Q: The target is a nucleotidyl transferase domain-containing protein from Chloroflexota.

Target sequence: MIDSAVLLAAGRGKRQRPYTDVTPKPLLPVGGRPTLDYVLCAVRKAGVTRACLITHHLEEQIFAYVGDGARWGLSIRFAHQAALRGNGDALLSVPPDWRRAEPLLVAATDYVLEENALLELVQAHHRHPGAIVMSLKECPPEELTARSTVQVGPDGRVERIIEKPRPEEILSPYAASILFILPPPIWDYLARTPPSPRGEIEMQAAIDAMIRDGIPAFGVMQPAPREWTPPS

Starting minibinder: GYLITVSIRGKDGEIISFSDYDEDFSGPPPPPPDFPTTKYKVEVNGDEYDVYIFSASSDLSPEEREEREKKLKEKALKELE

The predicted pose of the binder on its target:
């Protein structure tokens, strides 16, 4: 059972400027709804009861929209990411009591998720207790250097993940969305993860280290999530 | 529809939030600049807190909105006592 989620809502949204100058990226509307609303609905559908939103840019608007989370059947609290040093640093910004000996769902908040997207990850977790579970998508080769590359072995296990790979590092057409179920060792691995060449603590680097140390990892093939686009 | 929230940030940076809302909240939040413009400090039992009040409404009168804000604020501050 996965009862807790950490939701990454701290990003500046530089690529979505000028819109993100006055509206945080998770609150940009798609289909008349803030993007975050789709994520929170999918989180509740997965059976999660409590979530921690990691915030920074225009966070007062996120507090105001989300409140205590009761509108989604969730108990929501917030934690501030002091410096925008990567998604692994964002995850480390949780309150200490969130670093439990239980698996954790982690999701970005700039995705327009199908309602069952996160439930599908929970179902995979039940088939592979103690494993890393990740959402995989097939991407054109030209997009992989801005995303990730994921190698899946002949037995169906994930063998490698590289965030923002150089072209020579590309292992496959598969990328991981920021939609994971992570077992408790993630906290120790994040604490020991050195900064990437971009100066960021990347969750994917911690995950790759866990895989190299023998922690099993499995992918769930899903359509690439839709994202906000400017009005035409 | 309407959404009113009160959020309180204490000395440790932790945030506690309360909501009063229409069950049908399918409408988007109102555009800036009326999004959340109310931020102030209160003192409760010798401790100082930042309080944020957000109100978005398409169907409340100004008087109804203020009354709901007041009640929610009172509920939120009582939790600090």

A: However plausible they seem, all structures and binding effects here are computed, not measured.

Q: Round 1 puts valine in place of Thr5 on the binder's first strand, and threonine in place of both Ile15 and Ser19 on its second. Thr5 touches target Ala64 and Gly67, hydrogen-bonding to the Ala64 backbone. Ile15 rests against target Phe63 and Phe78, while Ser19 grazes target Val66, Gly67 and Asp68. Do these mutations favour or disfavour binding?

A: They strongly favour predicted binding, and this variant becomes the reference, the design that further mutations build on. The binder shifts, with Val5 and Thr15 keeping their neighbours, though position 5 loses its hydrogen bond. Binder Thr15 and Gly13 gain backbone-to-backbone hydrogen bonds with target Phe78 and His80, respectively. Thr19 hydrogen-bonds to target Asp68, and binder Glu14 reaches target Pro95. Valine and threonine suit extended strands, so better pairing with the target's strand may explain the gain, but no single mutation can be credited.

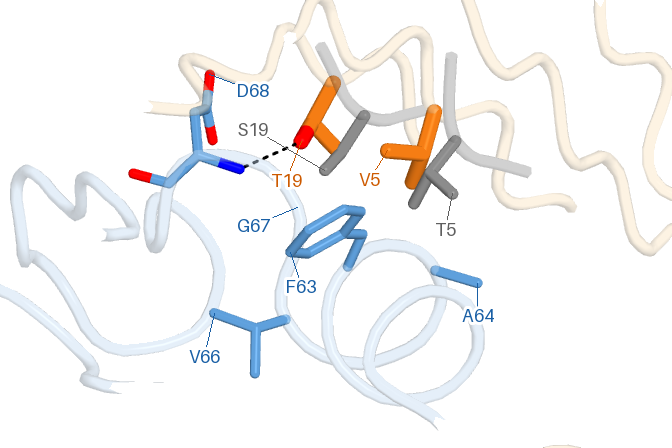
Valine in place of Thr5 and threonine in place of Ser19, with old side chains gray, new ones orange, and target residues including Ala64, Gly67 and Asp68 blue. Only one of the repeated predictions is pictured each time, with dashes for its possible hydrogen bonds; the text counts only contacts that most of the models share.

Q: Round 2 puts methionine in place of Gly13, leucine in place of Ser17 and tryptophan in place of Phe35. On the second strand, Gly13 bonds to target His80 and Ser17 lies against target Gly67 and Asp68. Phe35, in a loop, has no consistent contact. Is this bad news for binding?

A: Yes, the prediction is very bad news, and the reference stays. No reliable binding arrangement emerges, so new contacts cannot be described. Larger side chains at 13 and 17 may crowd a strand that runs close to the target.

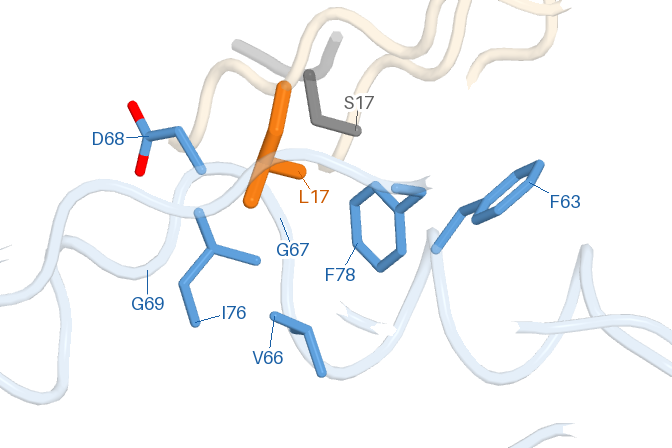
Leucine in place of Ser17, overlaid on the reference pose near target Phe63, Gly67, Asp68 and Phe78.

Q: Round 3 puts aspartate in place of both Arg9 and Glu14, and arginine in place of Thr19. Arg9, on the first strand, forms a salt bridge with target Glu59 and a hydrogen bond with target His80. Glu14 pairs with target Arg77 and touches Pro95, and Thr19 bonds to target Asp68. With only these differences, would binding remain the same?

A: No, it is predicted to fall sharply, so the mutations are dropped. The binder's placement becomes uncertain. Asp9 might repel target Glu59, and Arg19 might not fit where threonine does, but their effects cannot be separated.

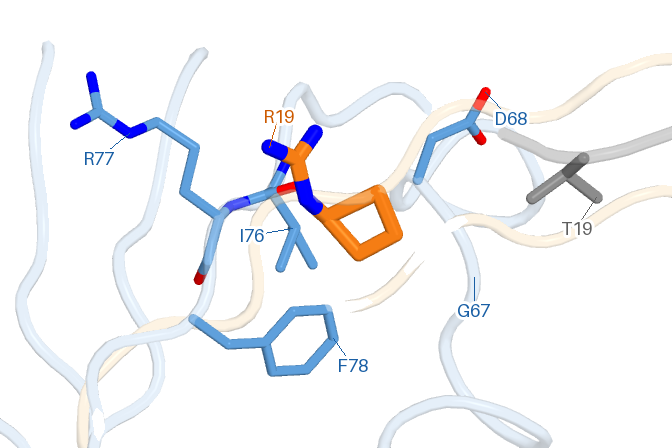
Arginine in place of Thr19, overlaid on the reference pose near target Gly67, Asp68 and Arg77.

Q: Round 4 has just asparagine in place of Ser17, the serine beside target Gly67 and Asp68. Does this variant retain, exceed or fall short of the reference's binding?

A: It falls far short in the prediction and is set aside. This mutation alone leaves the binder without a convincing fit. Asparagine is polar like serine but larger, suggesting that there is little room against this target loop.

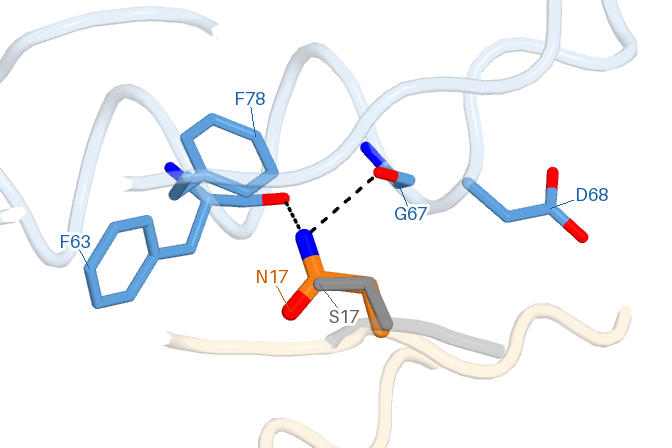
Asparagine in place of Ser17, with target Phe63, Gly67, Asp68 and Phe78.

Q: Round 5 puts tryptophan in place of Gly13, leucine in place of Pro32 and glycine in place of Lys39. Gly13 pairs with target His80, loop residue Pro32 touches target Thr23, and Lys39 on the third strand has no regular partner. Is this positive, negative or null for affinity?

A: Strongly negative, by the prediction, and the reference stands. The complex is too uncertain to read. Tryptophan may disturb the backbone pairing at 13, and glycine may loosen the third strand.

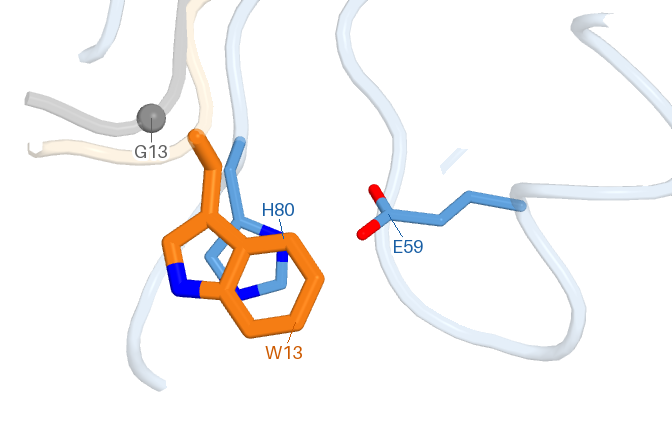
Tryptophan in place of Gly13, overlaid on the reference pose near target Glu59 and His80.

Q: Round 6 puts methionine in place of Arg9, alanine in place of Phe54 and glutamine in place of Arg65. Arg9 engages target Glu59 and His80, Phe54 on the fourth strand covers target Ala64, and Arg65 in the binder's helix makes no lasting contact. Does this variant bind more tightly?

A: No, modelled binding is essentially unchanged, and the reference is kept. Met9 leans on target Phe63, Ala54 still meets target Ala64, and binder Pro29 gains contact with target Arg71. Gln65 stays uninvolved. Nonpolar contact may offset the lost salt bridge.

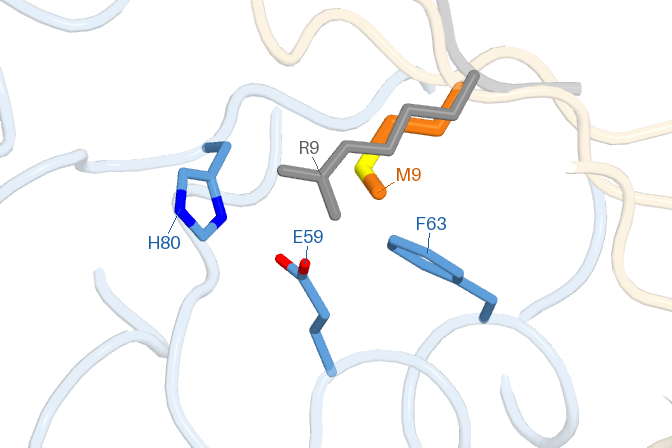
Methionine in place of Arg9, with target Glu59, Phe63 and His80.

Q: Round 7 puts tyrosine in place of Arg9, leucine in place of Tyr21 and histidine in place of Phe35. Arg9 holds target Glu59 and His80, Tyr21 on the second strand lies along target Arg71, and Phe35 has no stable partner. Does this favour or disfavour binding?

A: It heavily disfavours predicted binding, and nothing carries forward. With no dependable placement, contacts cannot show which mutation is responsible.

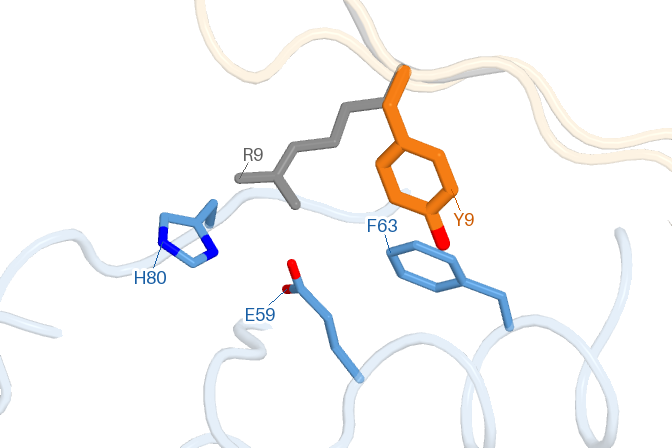
Tyrosine in place of Arg9, overlaid on the reference pose near target Glu59, Phe63 and His80.

Q: Round 8 puts glutamate in place of Tyr21, the neighbour of target Arg71. Is that bad news for binding?

A: No, it is predicted to be neither good nor bad, so tyrosine stays. Glu21 forms a salt bridge with target Arg71, while binder Thr19 loses some hydrogen bonding to target Asp68. The gain and loss may cancel.

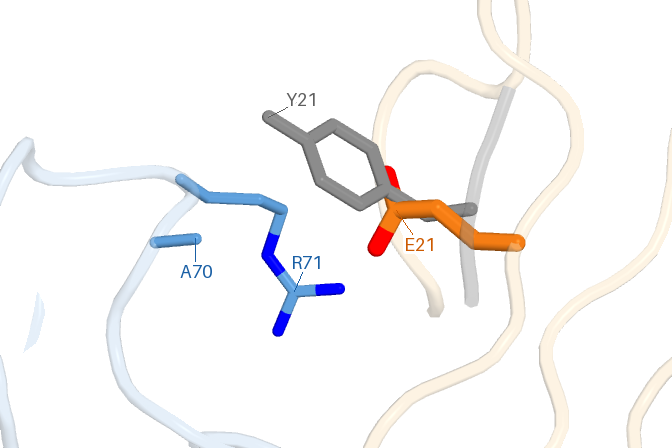
Glutamate in place of Tyr21, with target Ala70 and Arg71.

Q: Round 9 puts leucine in place of Ser7, methionine in place of Ser17 and tryptophan in place of Tyr21. Ser7, on the first strand, touches target Phe63; Ser17 meets target Gly67 and Asp68; Tyr21 meets target Arg71. If nothing else differed, would binding remain the same?

A: No, it is expected to drop steeply, and the reference holds. The binder finds no clear position. All the replacements are bulkier, and crowding at 17 would agree with round 4, although the others may contribute.

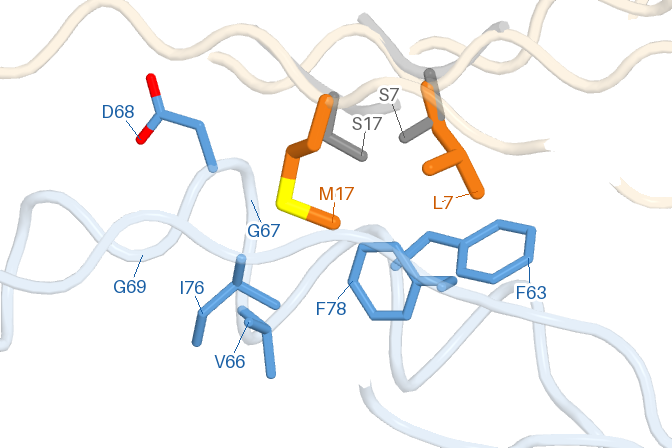
Methionine in place of Ser17 and leucine in place of Ser7, overlaid on the reference pose near target Phe63, Gly67, Asp68 and Phe78.

Q: Round 10 puts phenylalanine in place of Ser7, leucine in place of Pro33 and tyrosine in place of Phe54. Ser7 contacts target Phe63, loop residue Pro33 skims target Gln61, and Phe54 sits against target Ala64. Does the variant retain, exceed or fall short of the reference's binding?

A: Its computed binding falls far short, and it is discarded. No trustworthy interface appears. Both variants that enlarge Ser7 fare badly, hinting at limited space beside target Phe63, but neither isolates that change.

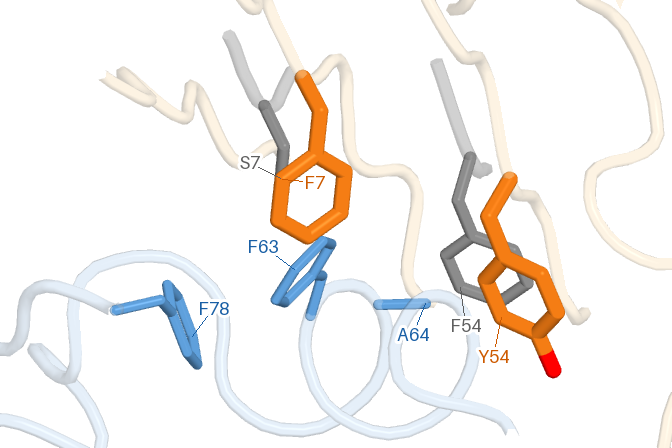
Phenylalanine in place of Ser7 and tyrosine in place of Phe54, with target Phe63, Ala64 and Phe78.

Q: Round 11 puts histidine in place of Arg9, alanine in place of Glu14 and tryptophan in place of Tyr52. Arg9 and Glu14 form salt bridges with target Glu59 and Arg77, respectively, and Tyr52 on the fourth strand touches target Glu60 and Phe63. Is this positive, negative or null for affinity?

A: Negative, according to the prediction, so the reference remains. His9 has no persistent contact, Ala14 only brushes target Arg77 and Phe78, and binder Ser7 loses touch with target Phe63. Trp52 keeps tyrosine's partners. The likely cost is giving up both salt bridges with little in return.

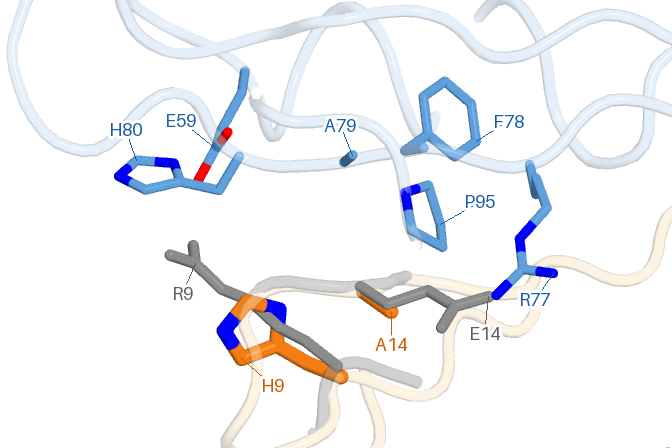
Alanine in place of Glu14 and histidine in place of Arg9, with target Glu59, Arg77, His80 and Pro95.

Q: Round 12 puts arginine in place of Phe18, tryptophan in place of Pro29 and leucine in place of Pro32. Phe18, on the second strand, grazes target Asp68. In the binder's loop, Pro29 touches target Pro34 and Tyr65, and Pro32 touches target Thr23. Does this variant bind more tightly?

A: No, predicted binding is much weaker, and it is not kept. Its docking is unresolved, so contacts offer no explanation. Losing the prolines might make the loop too flexible.

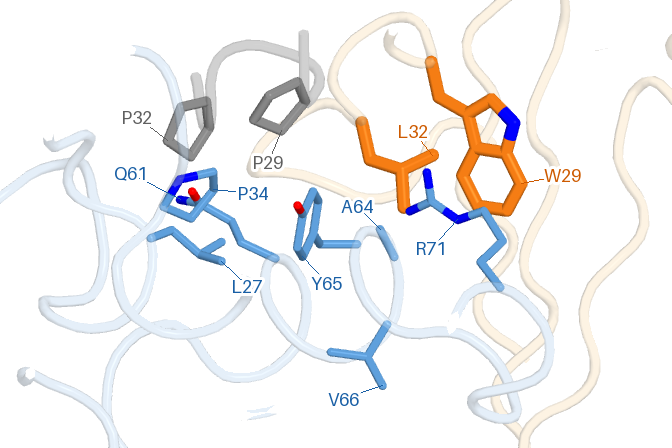
Tryptophan in place of Pro29 and leucine in place of Pro32, overlaid on the reference pose near target Pro34, Gln61 and Tyr65.

Q: Round 13 puts methionine in place of Arg9, valine in place of Thr37 and phenylalanine in place of Tyr52. Arg9 engages target Glu59 and His80, loop residue Thr37 has no consistent contact, and Tyr52 meets target Glu60 and Phe63. Does this favour or disfavour binding?

A: It favours predicted binding, giving a new reference. Met9 rests on target Phe63, Val37 reaches target Glu60, and Phe52 touches both, while binder Thr19 loses its backbone's hydrogen bond to target Asp68. A more nonpolar surface probably suits this target helix. Met9 also appears in the neutral round 6, so it cannot take the credit alone.

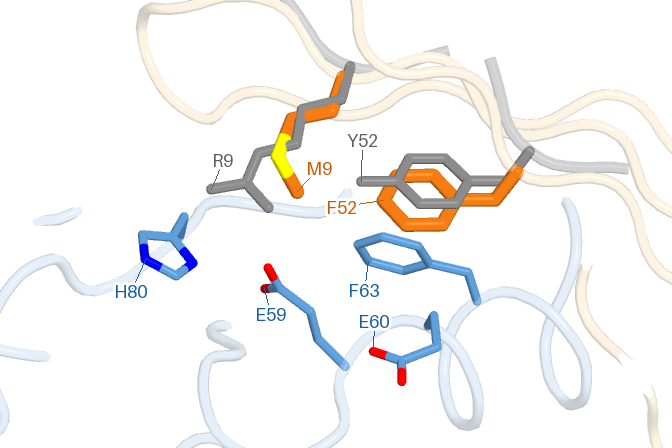
Phenylalanine in place of Tyr52 and methionine in place of Arg9, with target Glu59, Glu60, Phe63 and His80.

Q: Round 14 puts threonine in place of Gly13, whose backbone bonds to that of target His80. Is this bad news for binding?

A: Yes, very bad news in the prediction, so glycine stays. The binder no longer has a well-defined placement. Methionine and tryptophan here also accompany large losses, so the pairing may need glycine's small size or backbone freedom.

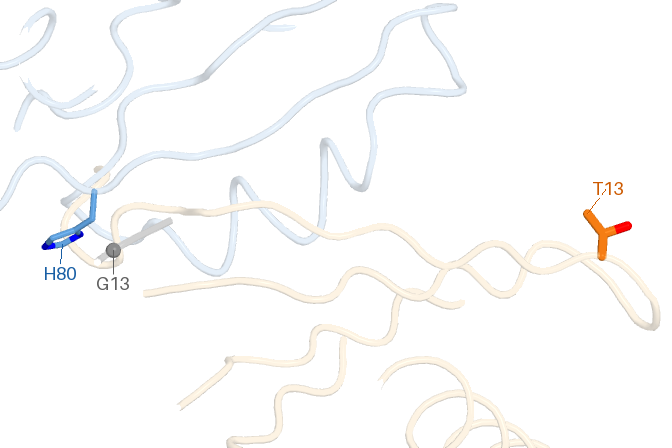
Threonine in place of Gly13, overlaid on the reference pose beside target His80.

Q: Round 15 puts isoleucine in place of Glu14, which forms a salt bridge with target Arg77 and touches target Pro95. With that as the only difference, would binding remain the same?

A: No, it is predicted to increase, and this becomes the reference. Ile14 gives up the salt bridge and nestles against target Ala79 and Pro95. Isoleucine probably covers this nonpolar patch better than glutamate or the small alanine, and its branched shape suits a strand.

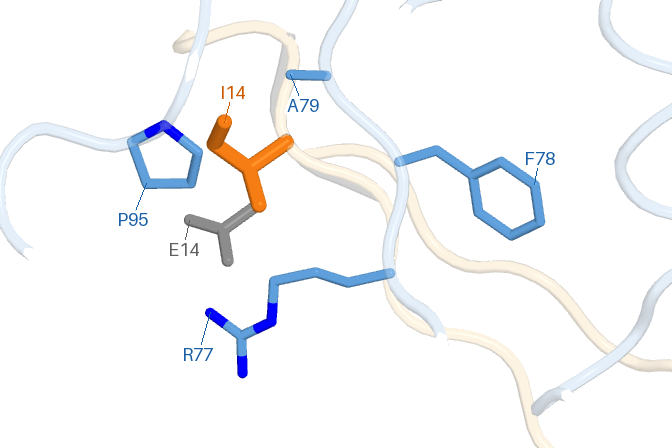
Isoleucine in place of Glu14, with target Arg77, Phe78, Ala79 and Pro95.

Q: Which design is best overall?

A: The round 15 design, which also carries the mutations of rounds 1 and 13. Its interface is modelled with confidence, and it is predicted to bind far better than the start.

Final sequence: GYLIVVSIMGKDGITISFTDYDEDFSGPPPPPPDFPVTKYKVEVNGDEYDVFIFSASSDLSPEEREEREKKLKEKALKELE

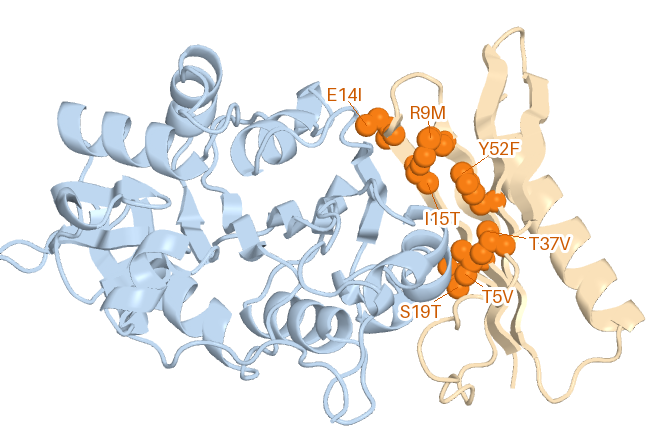
The whole final complex, with the target pale blue, the binder pale orange and side chains that differ from the start as orange spheres.

Q: What does this target want from a binder?

A: The predictions favour a binder strand paired with the target's own, with Gly13 and Thr15 bonding to the backbones of target His80 and Phe78. Along that strand they favour a branched nonpolar residue at 14 for target Ala79 and Pro95, a small serine at 17 against target Gly67, and a hydrogen-bonding threonine at 19 for target Asp68. Position 21 accepts tyrosine or glutamate beside target Arg71.

Over the target helix bearing Glu60, Phe63 and Ala64, they favour a mostly nonpolar binder face of Val5, Met9, Val37, Phe52 and Phe54 with a small Ser7, though that evidence comes from combined mutations. Salt bridges appear replaceable when nonpolar contact takes over. The clearest things to avoid are adding a side chain at 13 and enlarging the one at 17, followed more tentatively by bulk at 7.